# Sequence edits in a minibinder against a Strongyloidea NHR domain-containing protein

A histidine on a β-strand, which offered both its backbone and its ring to a partner, marked the binding site on this NHR domain-containing protein from Strongyloidea. All structures and binding effects described here were computed, and none was measured.

Target sequence: MRNIATRSGSEYTQGYVFTERPIRNNEKIVIEVVGVQQLYKGGLAFGVTCCDPSTLRATDLPDDSSDLIEMPQYWVGIKDIALQPRVNTVLSFWITDSGEVKFEKDHGFPRTVLHVDNSLPLYMYFDLYGSTQAIKMRGKCFNFGTLLETF

Starting design, a 94-residue minibinder: GKTVTVRITRRQIILEANLPNSNRHFIFGWSGELTDEQIEKLEKALEEFIDELEDEKNREAVRKAAEQLIELLRELREKGEEPEAINIVIEIEN

In the starting model, the binder's third strand paired with the backbone of that histidine, target His115. Its first two strands and the loop between them lay against target Ile69, Pro72 and Trp75, while its first helix approached target Glu100. Each variant was made from the working design, the best so far, and compared with it. All edits refer to the binder.

1. F28Y+E48H. Phe28, in the third strand, rested against target His115, and Glu48, in the first helix, sat near the like-charged target Glu100. Predicted binding was essentially unchanged, and the starting design was retained. Tyr28 kept the histidine contact, His48 found no steady partner, and binder Arg7 gained a salt bridge to target Glu70. An added hydroxyl on the ring appeared tolerable, but removing the acid brought no evident gain in this pairing.

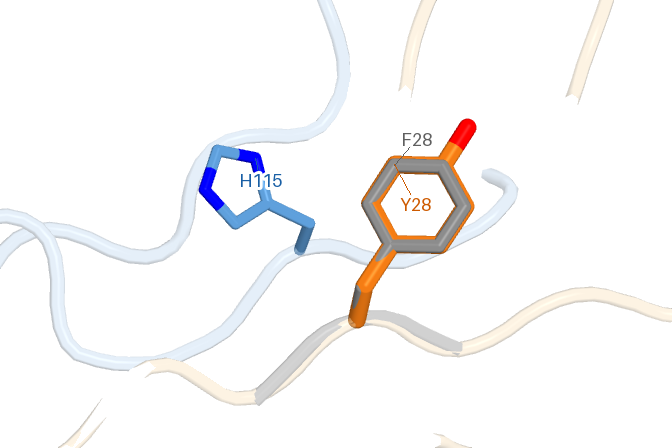
F28Y beside target His115, with the old side chain gray, the new one orange and target residues blue, as in all close-ups. Here and below, any dashes link polar atoms that lie close in one sampled model; the description keeps to bonds found in a majority of the models.

2. Q12N+S31G. Gln12, in the second strand, lay against target Ile69 and Trp75 and hydrogen-bonded to the Val76 backbone, while the loop residue Ser31 hydrogen-bonded to target Asp117. The variant ranked far lower and could not be placed reliably on the target. Asparagine is a methylene shorter than glutamine and glycine has no hydroxyl, so either hydrogen bond may have been lost.

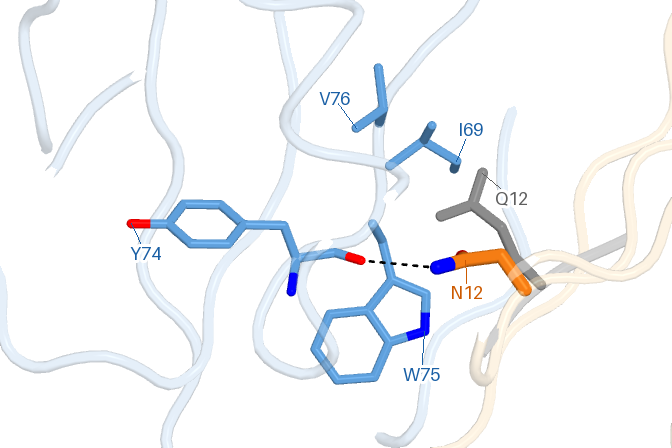
Q12N with target Ile69, Tyr74, Trp75 and Val76.

3. E48K+N58D. Glu48 faced the negative charge of target Glu100, and Asn58, in the second helix, had no steady target contact. Predicted affinity was higher, and this became the working design. Lys48 formed a salt bridge with Glu100, despite the nearby positive charge of target Lys102, and binder Arg10 gained contact with target Pro72. Asp58 stayed out of contact. Turning repulsion into attraction was the likeliest explanation, although the edits were not tested separately.

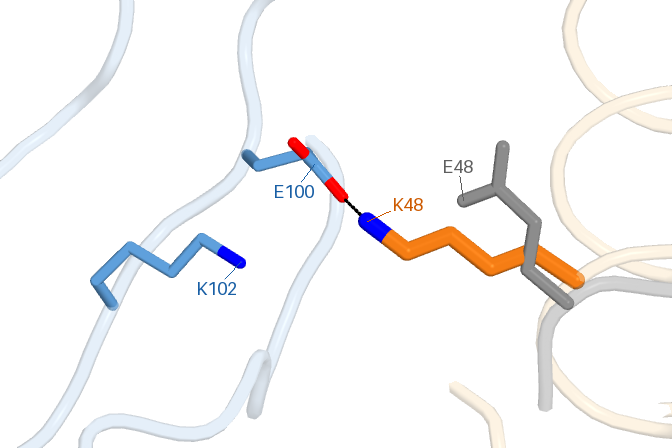
E48K with target Glu100 and Lys102.

4. T9I+R10A+F26I. The loop residues Thr9 and Arg10 touched target Ile69 and Pro72, respectively, and Phe26 in the third strand touched target His115. The predicted effect was strongly negative, with no dependable model of the complex. Shortening the arginine, removing the ring or losing the threonine hydroxyl could each have contributed.

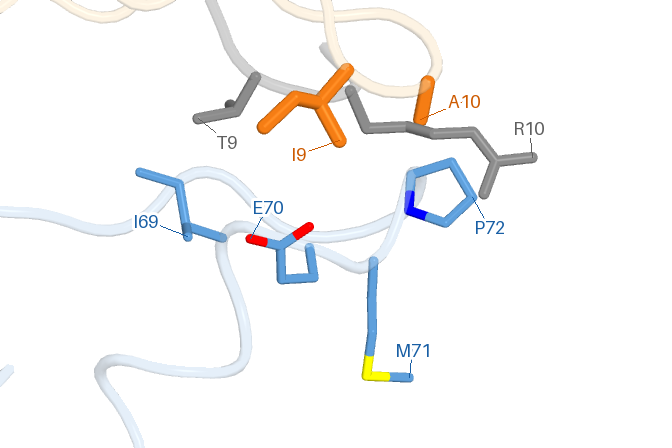
R10A and T9I with target Ile69, Glu70, Met71 and Pro72.

5. I27L+F28L. Ile27 fitted against target Gly77, Ile78 and Leu114 and paired with the His115 backbone, while Phe28 also contacted His115. The variant was expected to be a much weaker binder, and its position was uncertain. Both replacements were hydrophobic, suggesting that shape mattered: leucine has neither the strand-favoring β-branch of isoleucine nor the flat ring of phenylalanine.

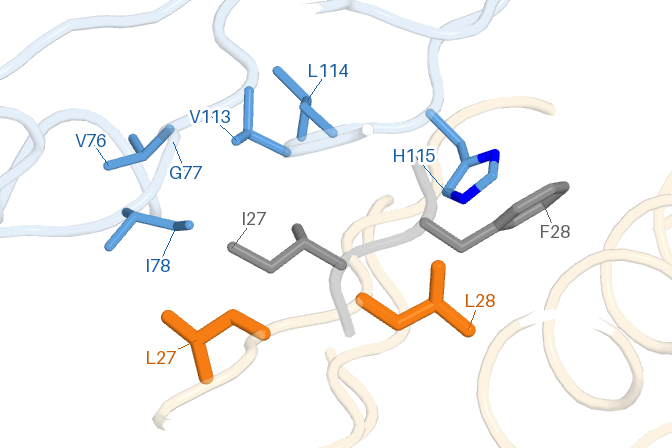
I27L and F28L, laid onto the earlier design's pose, with target Gly77, Ile78, Leu114 and His115.

6. Q12F+S31I+K48Y. Gln12 and Ser31 hydrogen-bonded to target Val76 and Asp117, and Lys48 was paired with target Glu100. Predicted binding was sharply reduced, and no well-defined complex emerged. The new side chains could not reproduce the amide, small hydroxyl or positive charge behind those interactions, though their separate effects remained unknown.

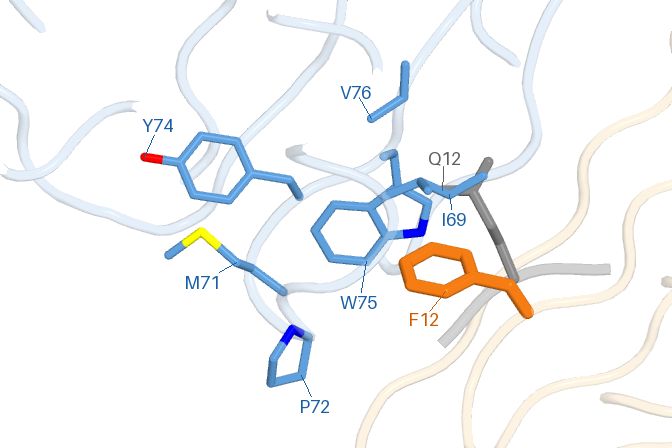
Q12F with target Ile69, Pro72, Trp75 and Val76.

7. W30Y+S31M. In the loop after the third strand, the Trp30 backbone hydrogen-bonded to target Trp75 and Ser31 to target Asp117. Predicted affinity was much lower. Tyr30 only grazed Trp75, and Met31 lay against target Trp75, Asp117 and Leu120. Both hydrogen bonds were gone, as was the contact between binder Arg10 and target Pro72. The added nonpolar contact apparently could not make up for these losses.

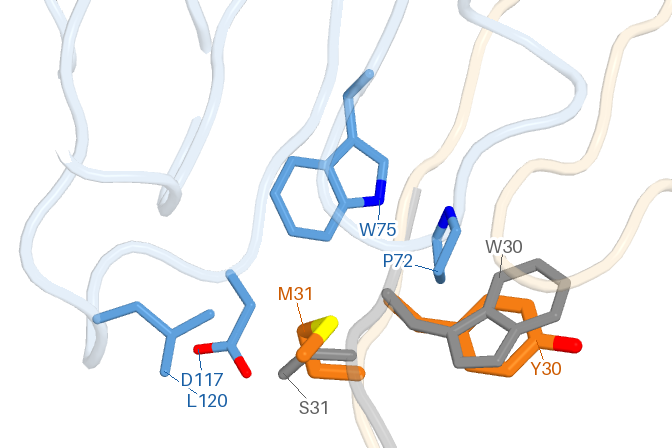
S31M and W30Y with target Pro72, Trp75, Asp117 and Leu120.

8. R11V+I27E. The loop residue Arg11 touched target Pro72 and hydrogen-bonded through its backbone to target Trp75, while Ile27 covered target Gly77, Ile78 and Leu114. This variant ranked far below the working design and lacked a credible binding position. Burying a carboxylate against a nonpolar patch would be costly, and valine may have been too short to replace the arginine.

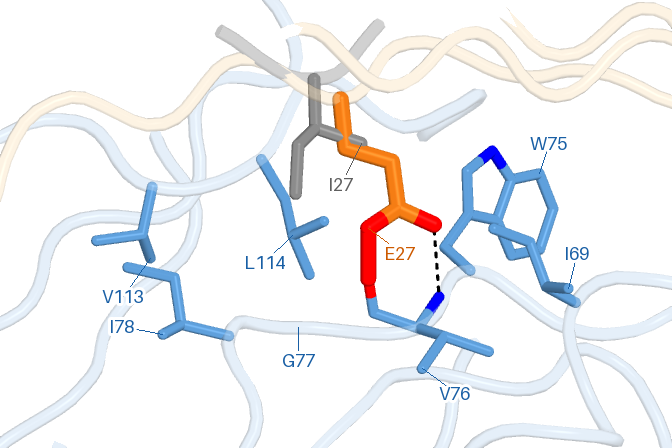
I27E with target Gly77, Ile78, Val113 and Leu114.

9. V6I+L53I. Neither Val6, in the first strand, nor Leu53, in a loop, made steady contact with the target. The predicted effect was positive, and both edits were carried forward. The new isoleucines also stayed clear of the target, so the contacts did not explain the gain. Better packing within the binder was one possibility.

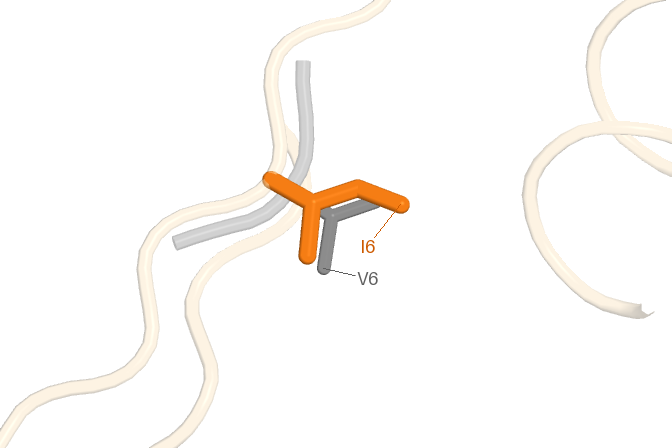
V6I, with no target residue close enough to be drawn.

10. R11I+G29M. Arg11 contacted target Pro72 and Trp75, and Gly29 in the third strand paired with the backbone of target His115. Predicted binding was greatly reduced, and the binder's placement was unresolved. A side chain at position 29 may have crowded the strand pairing, although a β-branched residue at position 11 had also featured in variant 8.

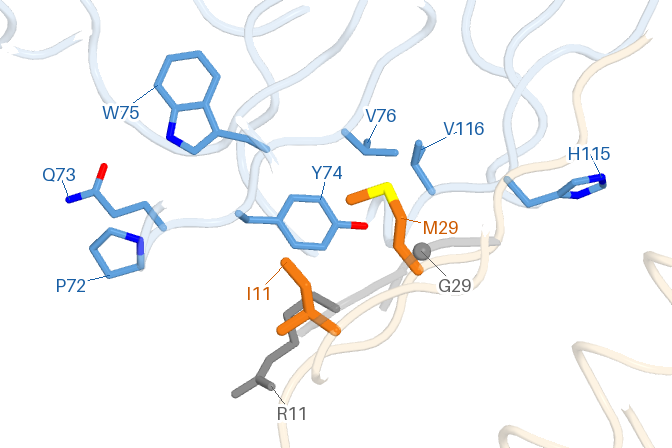
G29M and R11I with target Pro72, Trp75, His115 and Val116.

11. T9N+I14L+F28L. Thr9 and the second-strand residue Ile14 both touched target Ile69, while Phe28 met target His115. A much weaker binder was expected, with no trustworthy bound arrangement. The recurrence of F28L from variant 5 was consistent with a need for the ring, but altered packing around Ile69 could also have been responsible.

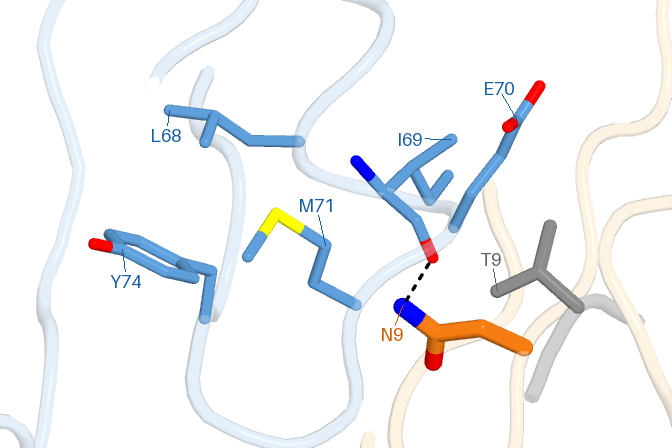
T9N with target Leu68, Ile69, Glu70 and Met71.

12. R11K+K48E. Arg11 lay against target Pro72 with its backbone bonded to target Trp75, and Lys48 formed the salt bridge to target Glu100. The variant ranked much lower. Lys11 still touched Pro72 but hydrogen-bonded to the target Met71 backbone instead of Trp75, and binder Ile27 lost a hydrogen bond to target His115. Glu48 again faced a like charge. The result supported the reading of variant 3, but the altered hydrogen bonding may have shared the cost.

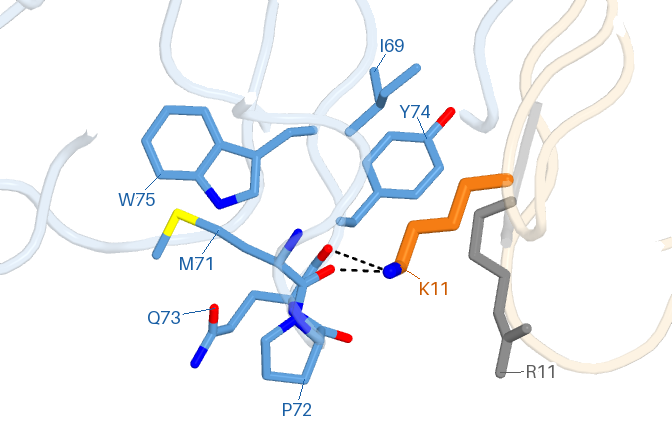
R11K with target Met71, Pro72 and Trp75.

13. R7E+A85G+E91P. Arg7, in the first strand, only brushed target Ile69, and the fourth-strand residues Ala85 and Glu91 had no steady target contact. Predicted binding was improved, making this the working design. None of the new residues contacted the target consistently. Any benefit was presumably indirect and could not be assigned to a single edit.

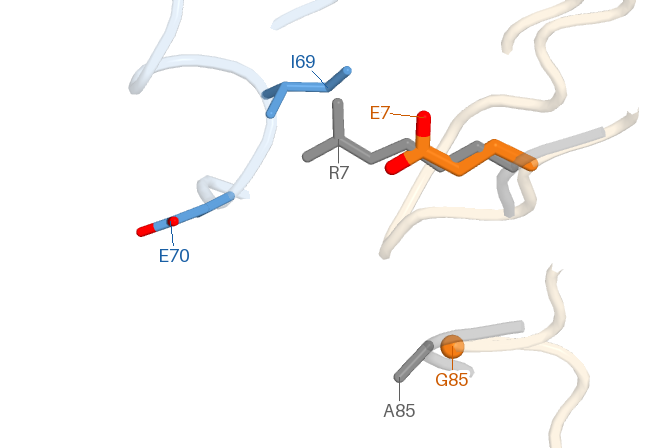
R7E and A85G with target Ile69 and Glu70.

14. G29H+A45S. Gly29 paired with the backbone of target His115, and Ala45 in the first helix rested against the same residue. Predicted affinity was far lower, and the complex could not be modelled with confidence. As in variant 10, a bulky replacement for glycine may have obstructed the close approach of the strands, though the more polar Ser45 could have contributed.

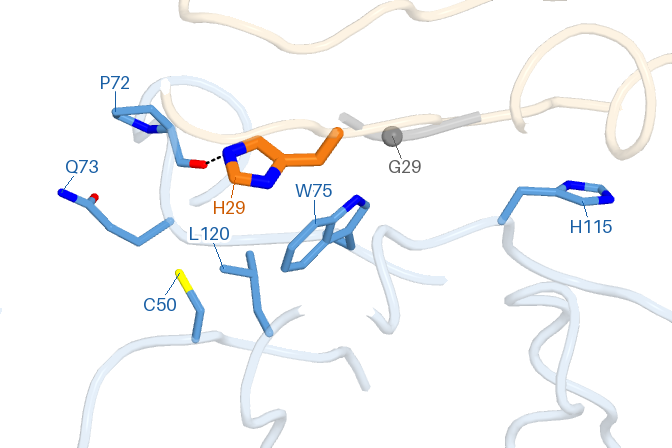
G29H with target Cys50, Trp75, His115 and Leu120.

15. Q12N+I27V. Gln12 reached the backbone of target Val76, and Ile27 contacted target Gly77, Ile78 and Leu114 while hydrogen-bonding to His115. The predicted effect was large and negative, leaving the binding mode uncertain. Each edit preserved the chemical class but removed a carbon, suggesting that reach mattered at one or both positions.

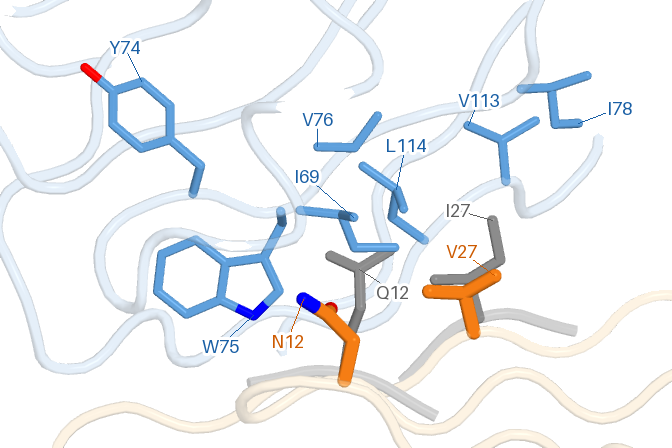
I27V and Q12N with target Ile69, Val76, Ile78 and Leu114.

16. I14L+F28K+Q38L. Ile14 and the first-helix residue Gln38 made only glancing contact with target Ile69 and Asp117, respectively, whereas Phe28 lay against target His115. The variant ranked far lower and had no reliable position on the target. Loss of the ring was again a plausible cause, but I14L had also appeared in variant 11 and could not be excluded.

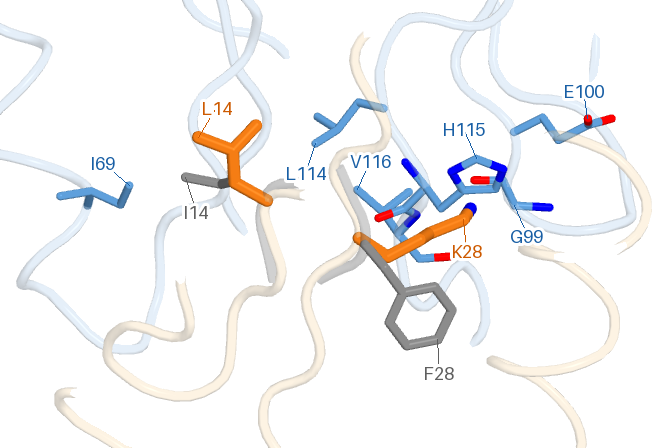
F28K and I14L, laid onto the earlier design's pose, with target Ile69, Glu100, Leu114 and His115.

17. I14W+S31F. Ile14 skimmed target Ile69, while Ser31 touched target Trp75 and hydrogen-bonded to Asp117. The variant was expected to be a far weaker binder. Trp14 spread across target Ile69, Val76, Gly77 and Ile78, and Phe31 met target Cys50, Trp75 and Leu120, but the Asp117 bond disappeared. As in variant 7, broader nonpolar contact did not seem to offset a lost polar one.

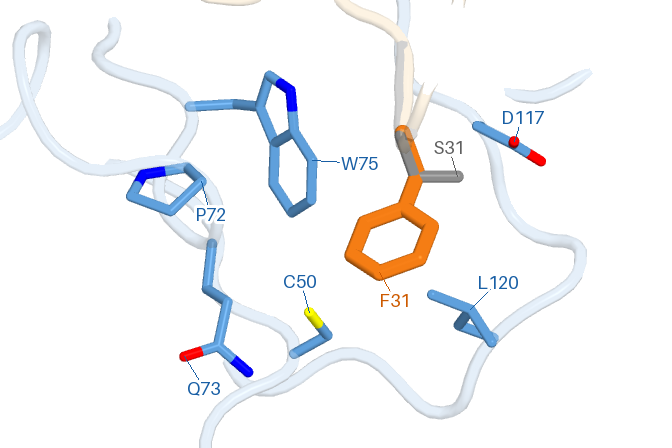
S31F with target Cys50, Trp75, Asp117 and Leu120.

18. Q12L+K48Q. Gln12 contacted target Ile69 and Trp75 and bonded to the Val76 backbone, and Lys48 paired with target Glu100. Predicted binding was heavily reduced, with no convincing docked structure. Leucine cannot make the side-chain hydrogen bond, and neutral glutamine cannot form a salt bridge, so either loss may have been responsible.

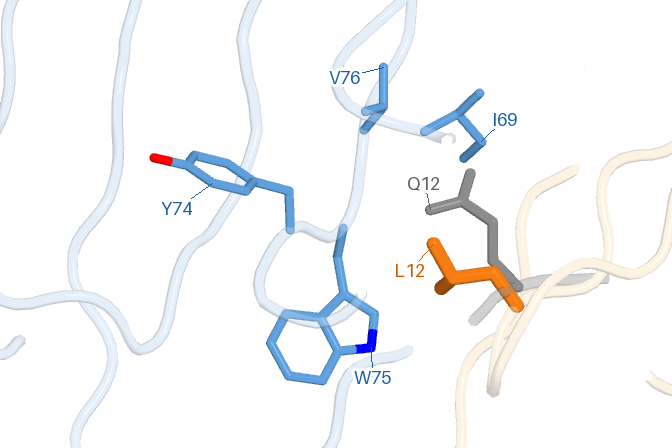
Q12L with target Ile69, Tyr74, Trp75 and Val76.

The best design overall was variant 13, which carried V6I+R7E+E48K+L53I+N58D+A85G+E91P. It ranked far higher than the starting design, and its interface was predicted with confidence. Of the edited residues, only Lys48 made steady contact with the target.

Final sequence: GKTVTIEITRRQIILEANLPNSNRHFIFGWSGELTDEQIEKLEKALEKFIDEIEDEKDREAVRKAAEQLIELLRELREKGEEPEGINIVIPIEN

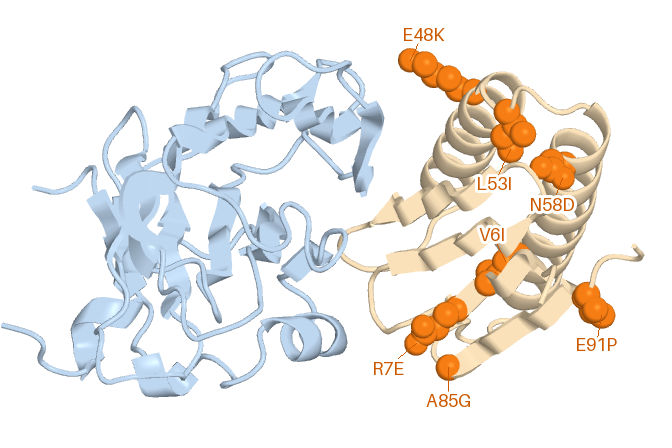
The whole final complex, with the target pale blue, the binder pale orange and side chains that differ from the start shown as orange spheres.

Because every variant combined edits, the preferences at single positions remained inferences. The predictions favored a binder strand paired with target His115, with isoleucine at binder position 27 against the nonpolar patch, an aromatic ring at 28 and glycine at 29, supported by binder Phe26 and Ala45. Alongside it, they favored binder Gln12 reaching the target Val76 backbone, a small hydroxyl at 31 for target Asp117, and a positive charge at 48 opposite target Glu100. Binder Thr9, Arg10, Arg11 and Trp30 were best retained against target Ile69, Pro72 and Trp75. The changes to avoid, by these predictions, were bulk at 29 or 31, an acid at 27 or 48, shorter side chains at 12 or 27, and trading hydrogen bonds for extra hydrophobic contact.